Scientist: What surface does this nanobody cover on its target, a bacterial transcriptional activator domain-containing protein from Rhizocola hellebori?

Colleague: It spans several helices and adjoining loops, where charged side chains surround exposed hydrophobic ones. Every structure and verdict on binding here comes from computed predictions of the interface, not from measurement.

Scientist: Here is the target, possibly one domain of the full protein: MDAEELGHALASNFHDDLLPELADEDWLCNEAEWFRQLRLHALESLSERLTHAGWFGAAVDVAMRAVRVDPFRESAHQTLIQAYLAEGNQLAAQRQYQSYRDILHREMGLQPTDRLTQLLAAA

The starting nanobody, numbered sequentially along its chain, is: QVQLVESGGGLVQAGGSLRLSCAASGSIVRFNYIGWYRQAPGKERELVAAIRGEGEINYADSVKGRFTISRDNAKNTVYLQMNSLKPEDTAVYYCNFMRIGALGGPPGYVRYWGKGTPVTVSS

Modelled complex:
């Protein structure tokens, strides 16, 4: 299965609450979390491959989906920032970092790691 | 709805140790962010320790090396081992669990707080 097929399937169809009334709540939560993690990893990998192939618009779109799934996941924001930087969109990359920093601080009391600031500085 | 009950707080001499527990009424596997926060009288609530998605652990600088956060999914319990306690650690300690939805519905996450367990460190 190539990354394009995987990305399309995962981006379009996965939900974390498919059978809320039928299964053991613990079992259903475990399956939903496993699918969520699988979807996140697949979206990030697809975006990275699209970025390397020069398909920046698609890379951004796929990475934005990962950010929407988990707005507190640093690797999703990093993937989106990398796609913006490869596209030459410095402003969008900076805005994405600031958005992540603000929500992470407000909701979790945390700061982004130095990996993101180093990424922005190297571009 | 998940109910969180903290325990293990109390009065302790400086240099002593306490272990806080946060027992959940349901499965904790569904939560992507689990943490301990504290609030001293007249101060804002601050992060103490967090376990983020995929197991990343973060500590406030003031507690690094002294406190250890851990989780036991089978017992639906999160722990904070607090060693080498200082009077500055005196606060009400709260556990917090956050689940981030796969589709990012409003507000994009569900967050639960415990009622708190007071910790007093005497000099």
């Amino acid at each position: 299965m190539d990354a394009e097929e995987l990305g399309h399937a995962l981006a379009s169809n996965f939900h974390d609450d498919l059978l809320p009334e039928l299964a053991d709540e613990d079992w259903l939560c475990n399956e939903a979390e496993w699918f969520r993690q699988l979807r996140l990893h697949a979206l990030e990998s697809l975006s990275e491959r699209l970025t390397h192939a020069g398909w920046f618009g698609a890379a951004v779109d796929v990475a934005m989906r990962a950010v929407r799934v988990d707005p507190f996941r640093e690797s999703a924001h990093q993937t989106l920032i990398q796609a913006y930087l490869a596209e030459g969109n410095q402003l969008a990359a900076q805005r994405q970092y600031q958005s992540y920093r603000d929500i992470l601080h407000r909701e979790m009391g945390l700061q982004p790691t130095d990996r993101l600031t180093q990424l922005l500085a190297a571009a | 709805q998940v109910q969180l009950v903290e325990s293990g707080g109390g009065l302790v001499q400086a240099g002593g140790s306490l272990r806080l527990s946060c027992a959940a009424s349901g499965s904790i596997v569904r939560f992507n962010y689990i943490g301990w926060y504290r609030q001293a009288p007249g101060k804002e609530r601050e992060l103490v320790a967090a376990i983020r998605g995929e197991g990343e652990i973060n500590y406030a600088d003031s507690v690094k090396g002294r406190f250890t956060i851990s989780r036991d999914n089978a017992k639906n319990t999160v722990y904070l081992q607090m060693n080498s306690l200082k009077p500055e650690d005196t606060a009400v300690y709260y556990c917090n669990f956050m689940r981030i939805g796969a589709l990012g519905g409003p507000p994009g996450y569900v967050r639960y707080w415990g009622k708190g367990t007071p910790v007093t460190v005497s000099s």

Where does it make contact?

Colleague: CDR1 lies along the target helix bearing E33, and CDR2 reaches target R73, Y100 and L110. Binder Y33, M98, I100 and Y109 gather around target F72, while binder R111 pairs with target E107.

Scientist: Taking that as the parent sequence, what does I100→G do in CDR3?

Colleague: It is predicted to stabilize the complex. Isoleucine rests against target D70 and F72, whereas glycine only grazes R36, V69 and D70. The pose shifts, however, and the backbone of binder G101 gains hydrogen bonds to target R36 and V69. Glycine's flexibility may allow that closer approach. This becomes the parent sequence.

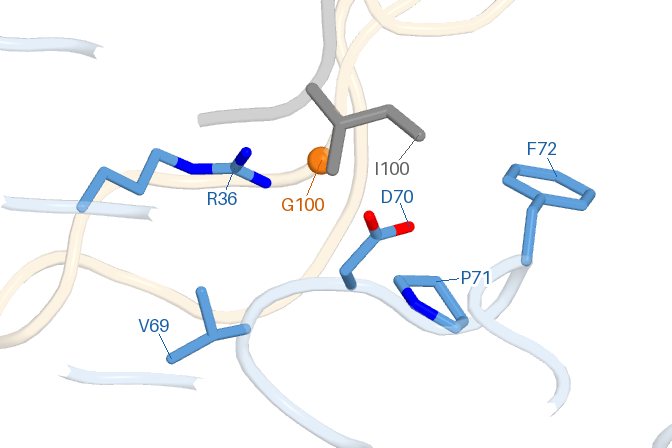
I100→G beside target R36, V69, D70 and F72, with the old side chain gray, the new one orange and target residues blue. Only one of the repeated predictions is pictured each time, with dashes for its possible hydrogen bonds; the description keeps to bonds found in a majority of the models.

Scientist: What about Y33→H + G100→I, in CDR1 and CDR3?

Colleague: Computed binding goes down sharply. Histidine keeps tyrosine's contact with target M108, and isoleucine regains D70 and F72. But the pose moves, breaking binder G101's backbone bond to target V69 and binder L103's contact with target R39. Neither substitution can be blamed alone, and the parent sequence stays.

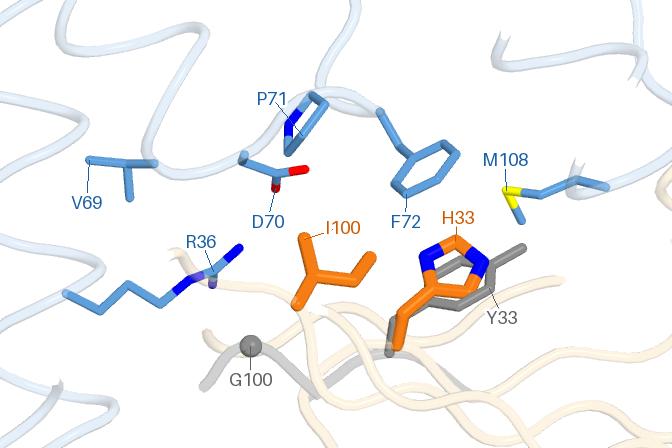
Y33→H + G100→I near target D70, F72 and M108, with the old binder overlaid on the new pose.

Scientist: And G100→H + G108→S + Y109→V, all in CDR3?

Colleague: That design comes out far behind in the prediction. Histidine adds hydrogen bonds to target R36 and D70, but serine loses glycine's light contacts, and valine keeps target F72 while giving up E107. Binder G101's bond to target V69 also goes. Replacing both glycines may restrict the loop, and valine lacks tyrosine's reach and hydroxyl.

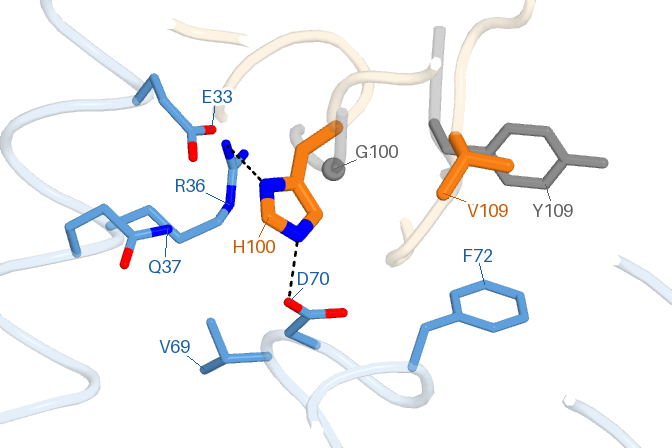
G100→H and Y109→V near target R36, D70 and F72, with the old binder overlaid on the new pose.

Scientist: How does I28→S fare in CDR1?

Colleague: It is computed to be unfavorable. Serine touches target E33, where isoleucine has no lasting partner, and binder F31 reaches target Q37. Yet binder V29 leaves target N30, and framework Y37 no longer nestles against target M108. Those losses may outweigh the gains in this parent sequence.

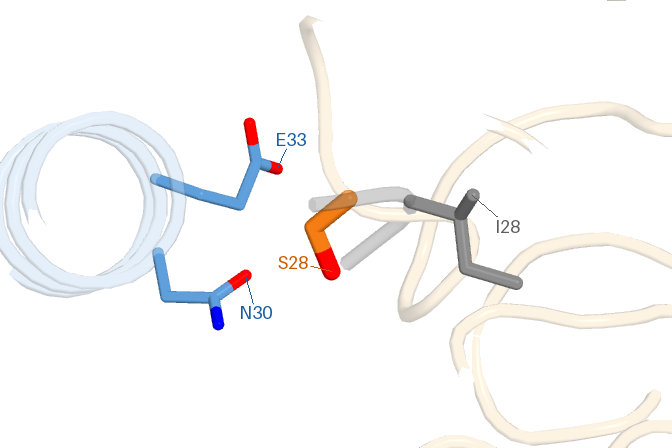
I28→S near target N30 and E33, with the old binder overlaid on the new pose.

Scientist: What of F31→Y + R111→K, in CDR1 and CDR3?

Colleague: Computed binding is essentially unchanged. Neither ring at 31 engages the target consistently. Lysine preserves arginine's salt bridge and backbone hydrogen bond to target E107, so either positive side chain seems to serve. The parent sequence still carries only I100→G.

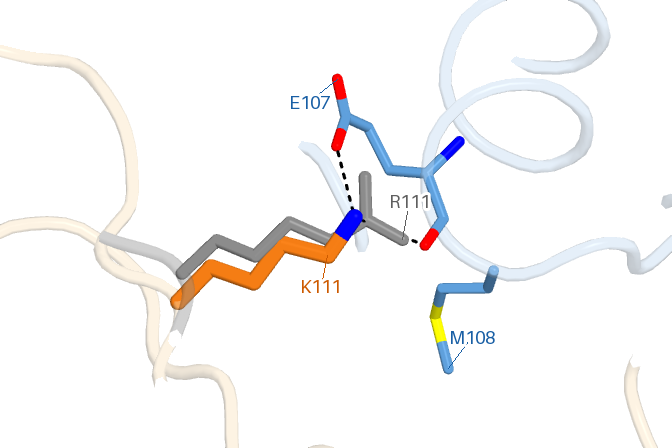
R111→K beside target E107 and M108.

Scientist: Suppose the design combines I28→S + G100→I + R111→K?

Colleague: It comes out ahead in the prediction and becomes the parent sequence. In a shifted pose, binder S27 and the backbone of S28 hydrogen bond to target E33, and binder F31 settles against that helix. Isoleucine covers target R36, D70 and F72, bonding to R36 through its backbone, while lysine holds E107. Binder G101's bond to target V69 is lost. Since I28→S is unfavorable alone, the substitutions appear to depend on one another.

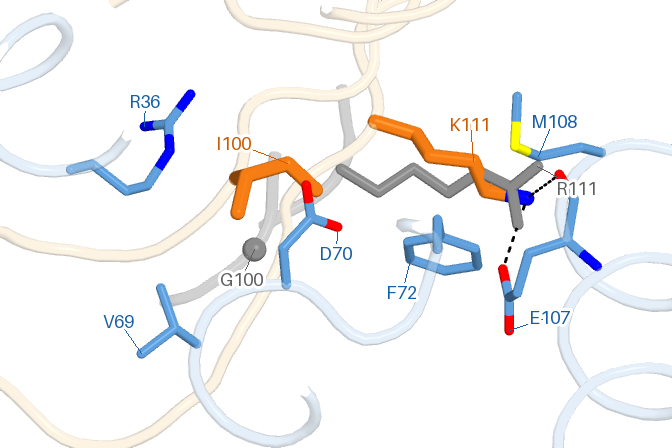
G100→I and R111→K with target R36, D70, F72 and E107.

Scientist: From there, what about F31→V + N58→I + Y109→W, one in each CDR?

Colleague: The set is predicted to destabilize the complex. Isoleucine keeps asparagine's contact with target L110, and tryptophan retains F72 and E107. Valine, though, loses phenylalanine's hold on target E33, W34 and Q37, and as the pose shifts, binder S27, S28 and N32 all release E33. The missing ring is a plausible cause, although it is not isolated.

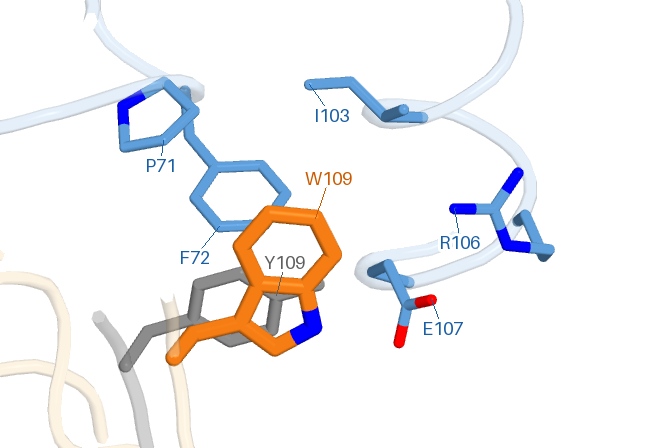
Y109→W among target P71, F72, I103 and E107.

Scientist: What happens with E56→R in CDR2, together with R99→K + G101→D in CDR3?

Colleague: Computed binding holds roughly level, so nothing carries forward. Binder E56 pairs with target R115 but sits near the like-charged E74. Arginine pairs with E74 instead, exchanging one salt bridge for another. Positions 99 and 101 lose only glancing contacts.

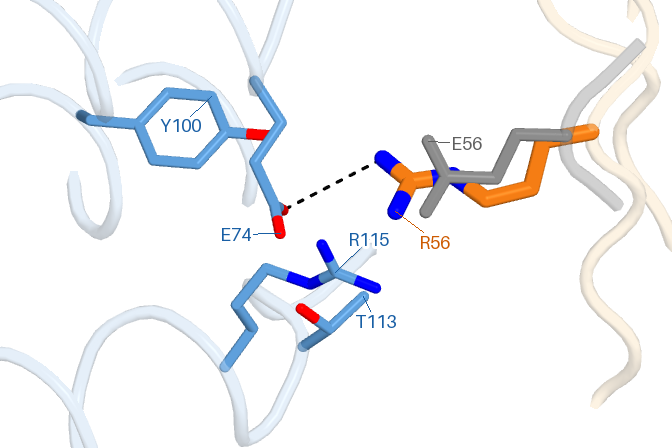
E56→R near target E74, T113 and R115.

Scientist: And E56→Y alone?

Colleague: It is computed to be about neutral, and the parent sequence stands. Tyrosine replaces the salt bridge to target R115 with a hydrogen bond and removes the charge near E74. Nearby, binder E54 trades its salt bridge with target R73 for other contacts with R73 and E74. With opposite charges so close together, this patch seems to accept varied partners.

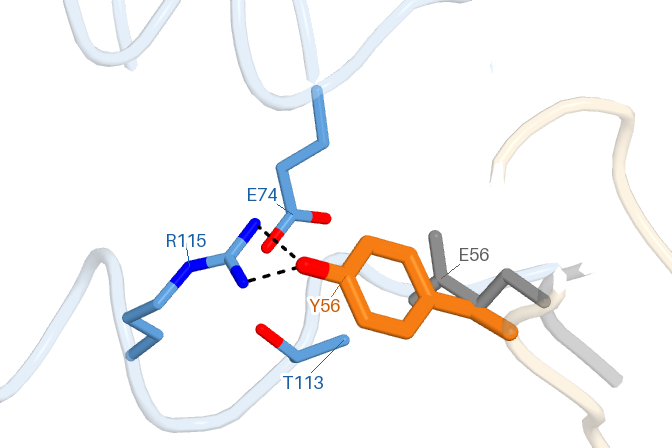
E56→Y beside target E74, T113 and R115.

Scientist: How about S28→I + M98→L, in CDR1 and CDR3?

Colleague: Computed binding goes down. The pose shifts, position 28 loses its backbone bond to target E33, and binder S27 and F31 leave that residue too. Methionine spans target F72, E107 and M108, whereas the shorter, branched leucine reaches only F72. Either loss could matter.

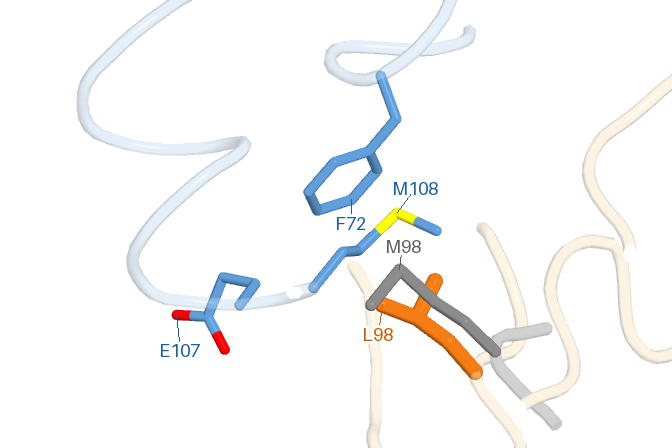
M98→L near target F72, E107 and M108.

Scientist: What does I100→F do?

Colleague: It is predicted to destabilize the complex substantially. Phenylalanine touches the same target R36, D70 and F72 as isoleucine, but the backbone bond to R36 disappears. So do the bonds from binder S27 and S28 to target E33, and from binder F31 to target R36. The ring may be too bulky to let CDR1 settle alongside it.

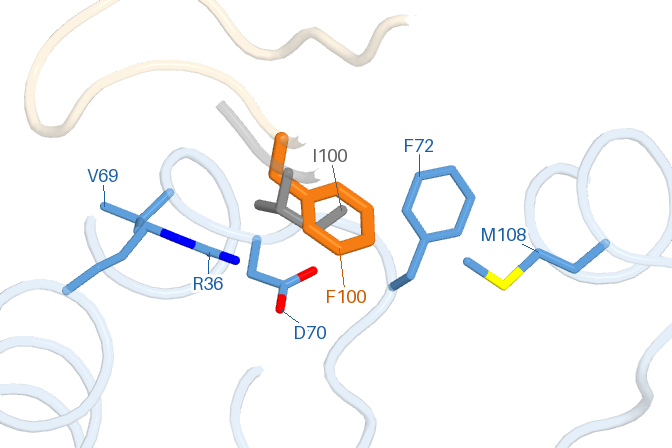
I100→F among target R36, D70 and F72.

Scientist: And Y33→T in CDR1?

Colleague: That substitution is computed to be unfavorable. Tyrosine lies against target D70, F72 and M108, with hydrogen bonds to D70 and the R73 backbone. Threonine retains only M108, probably because it is too short to span the site.

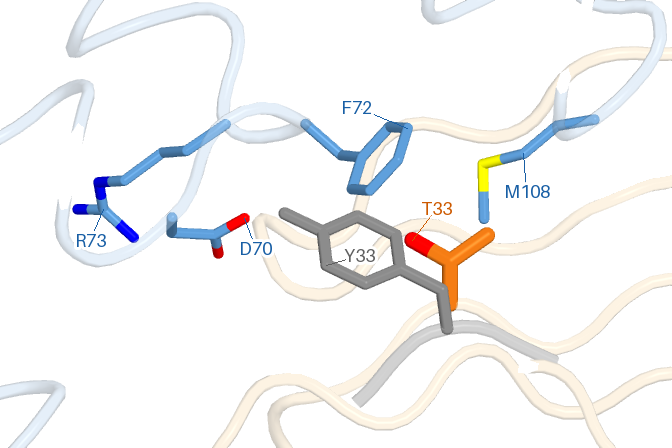
Y33→T near target D70, F72, R73 and M108.

Scientist: What about R99→N + I100→K in CDR3?

Colleague: The pair falls far behind in the prediction. No reliable binding arrangement emerges, so contacts cannot explain it. In the parent sequence, R99 only brushes the target while I100 sits against target R36 and F72. Lysine there might be repelled by the arginine, but that is conjecture.

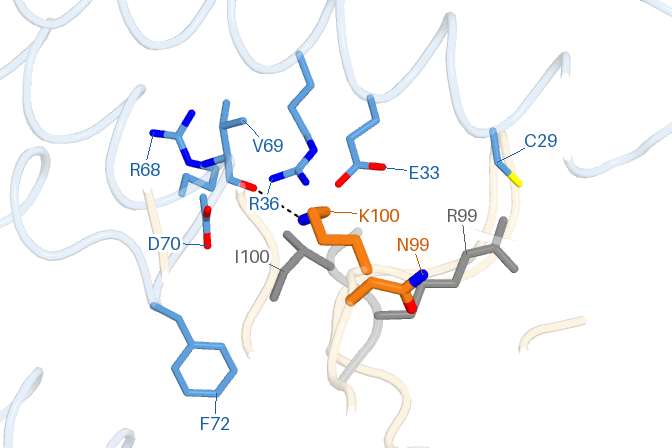
R99→N + I100→K with target E33, R36, D70 and F72.

Scientist: How does E54→Q in CDR2 fare with I100→L + L103→W in CDR3?

Colleague: Together they are predicted to destabilize the complex. Glutamine still touches target R73 but loses the salt bridge and the hydrogen bond to H41. Leucine keeps isoleucine's neighbors without the backbone bond to target R36. Tryptophan turns a faint touch on target A32 into fuller contact with A32 and L18, apparently too little to compensate.

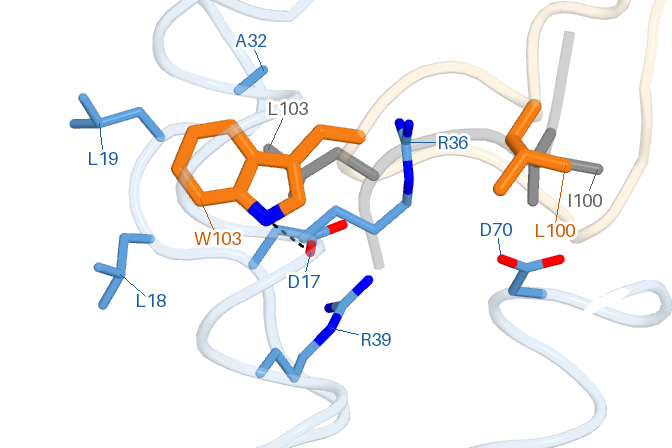
I100→L and L103→W near target L18, A32, R36 and D70.

Scientist: What about F31→Y + Y33→H, both in CDR1?

Colleague: Computed binding goes up, and this becomes the parent sequence. Tyrosine keeps phenylalanine's contacts with target E33, W34, R36 and Q37. Histidine loses the bond to the target R73 backbone but still hydrogen bonds to D70 and lies against F72 and M108. Binder R52 gains target M108, perhaps given room by the smaller ring. Neither substitution earns sole credit, and their earlier appearances in a neutral design and a far poorer one suggest that context matters.

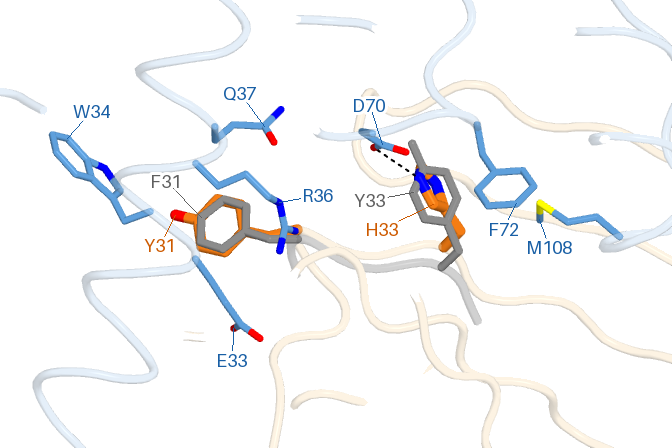
F31→Y + Y33→H with target E33, W34, Q37, D70, F72 and M108.

Scientist: And E54→T in CDR2?

Colleague: It comes out behind in the prediction. Glutamate now lies along target R73 and hydrogen bonds to the E74 backbone, while threonine scarcely reaches R73. Binder R52 also loses its salt bridge to target E74 and its contact with M108. The longer acidic side chain may help seat the whole loop.

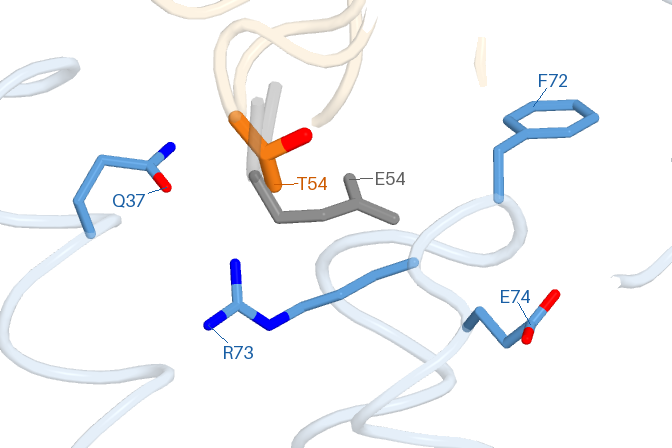
E54→T beside target F72, R73 and E74.

Scientist: What does N32→F do in CDR1?

Colleague: It is computed to be strongly unfavorable. Asparagine's amide can both donate and accept hydrogen bonds, and it links target E33 and R36. Phenylalanine merely leans on E33. The bonds from binder S27, S28 and Y31 to that helix vanish too, suggesting that N32 organizes its neighbors.

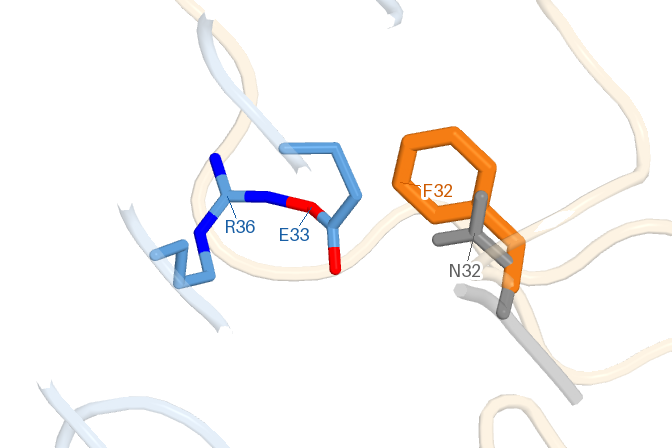
N32→F beside target E33 and R36.

Scientist: And Y31→N + N32→D in CDR1, with P107→E in CDR3?

Colleague: Computed binding goes down steeply. Asparagine at 31 keeps target E33 and Q37 but loses W34 and the backbone bond to R36. Aspartate at 32 loses its hold entirely, plausibly repelled by E33, and glutamate gives up proline's contact with target R68. The pose shifts, and binder S27 and S28 release target E33. The substitutions' separate shares are unknown.

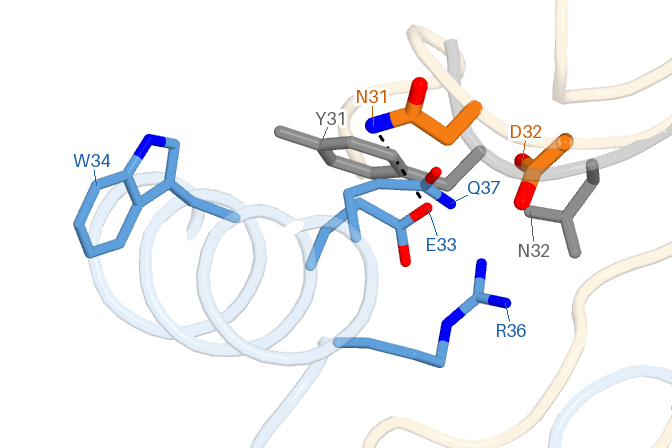
Y31→N and N32→D near target E33, W34, R36 and Q37.

Scientist: Which design is best overall?

Colleague: The one carrying I28→S + F31→Y + Y33→H + R111→K, with isoleucine restored at 100. It comes out far ahead of the start in the prediction, with a confidently modelled interface.

Its sequence is: QVQLVESGGGLVQAGGSLRLSCAASGSSVRYNHIGWYRQAPGKERELVAAIRGEGEINYADSVKGRFTISRDNAKNTVYLQMNSLKPEDTAVYYCNFMRIGALGGPPGYVKYWGKGTPVTVSS

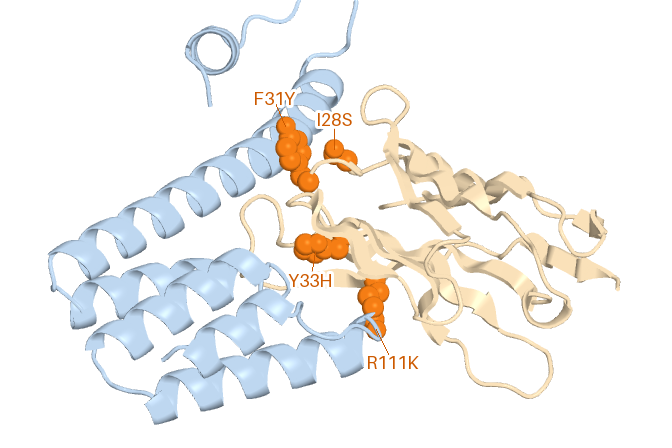
The whole final complex, with the target pale blue, the binder pale orange and side chains that differ from the start as orange spheres.

Scientist: So what does this target want from a binder?

Colleague: Along the target helix bearing E33 and R36, the predictions favor hydrogen bonds from binder S27, the S28 backbone and especially N32, with an aromatic ring at 31. Around target D70, F72 and M108, they favor a polar ring at binder 33, methionine at 98 and isoleucine at 100. Glycine at 100 wins in the starting context, so these preferences depend on the pose.

Target E107 is met by binder Y109 and a positive side chain at 111. The predictions favor keeping binder E54 beside target R73, while 56 tolerates variety. Binder R52 and framework Y37 and L47 also cover the target's M108 and L110 patch, though their roles are untested.

The predictions argue against phenylalanine at binder 32 or 100 and threonine at 33 or 54. Less certainly, since these come in combinations, they disfavor aspartate at 32, lysine at 100 and smaller side chains at 31. Above all, they favor keeping CDR1's hydrogen bonds to target E33 and R36 intact.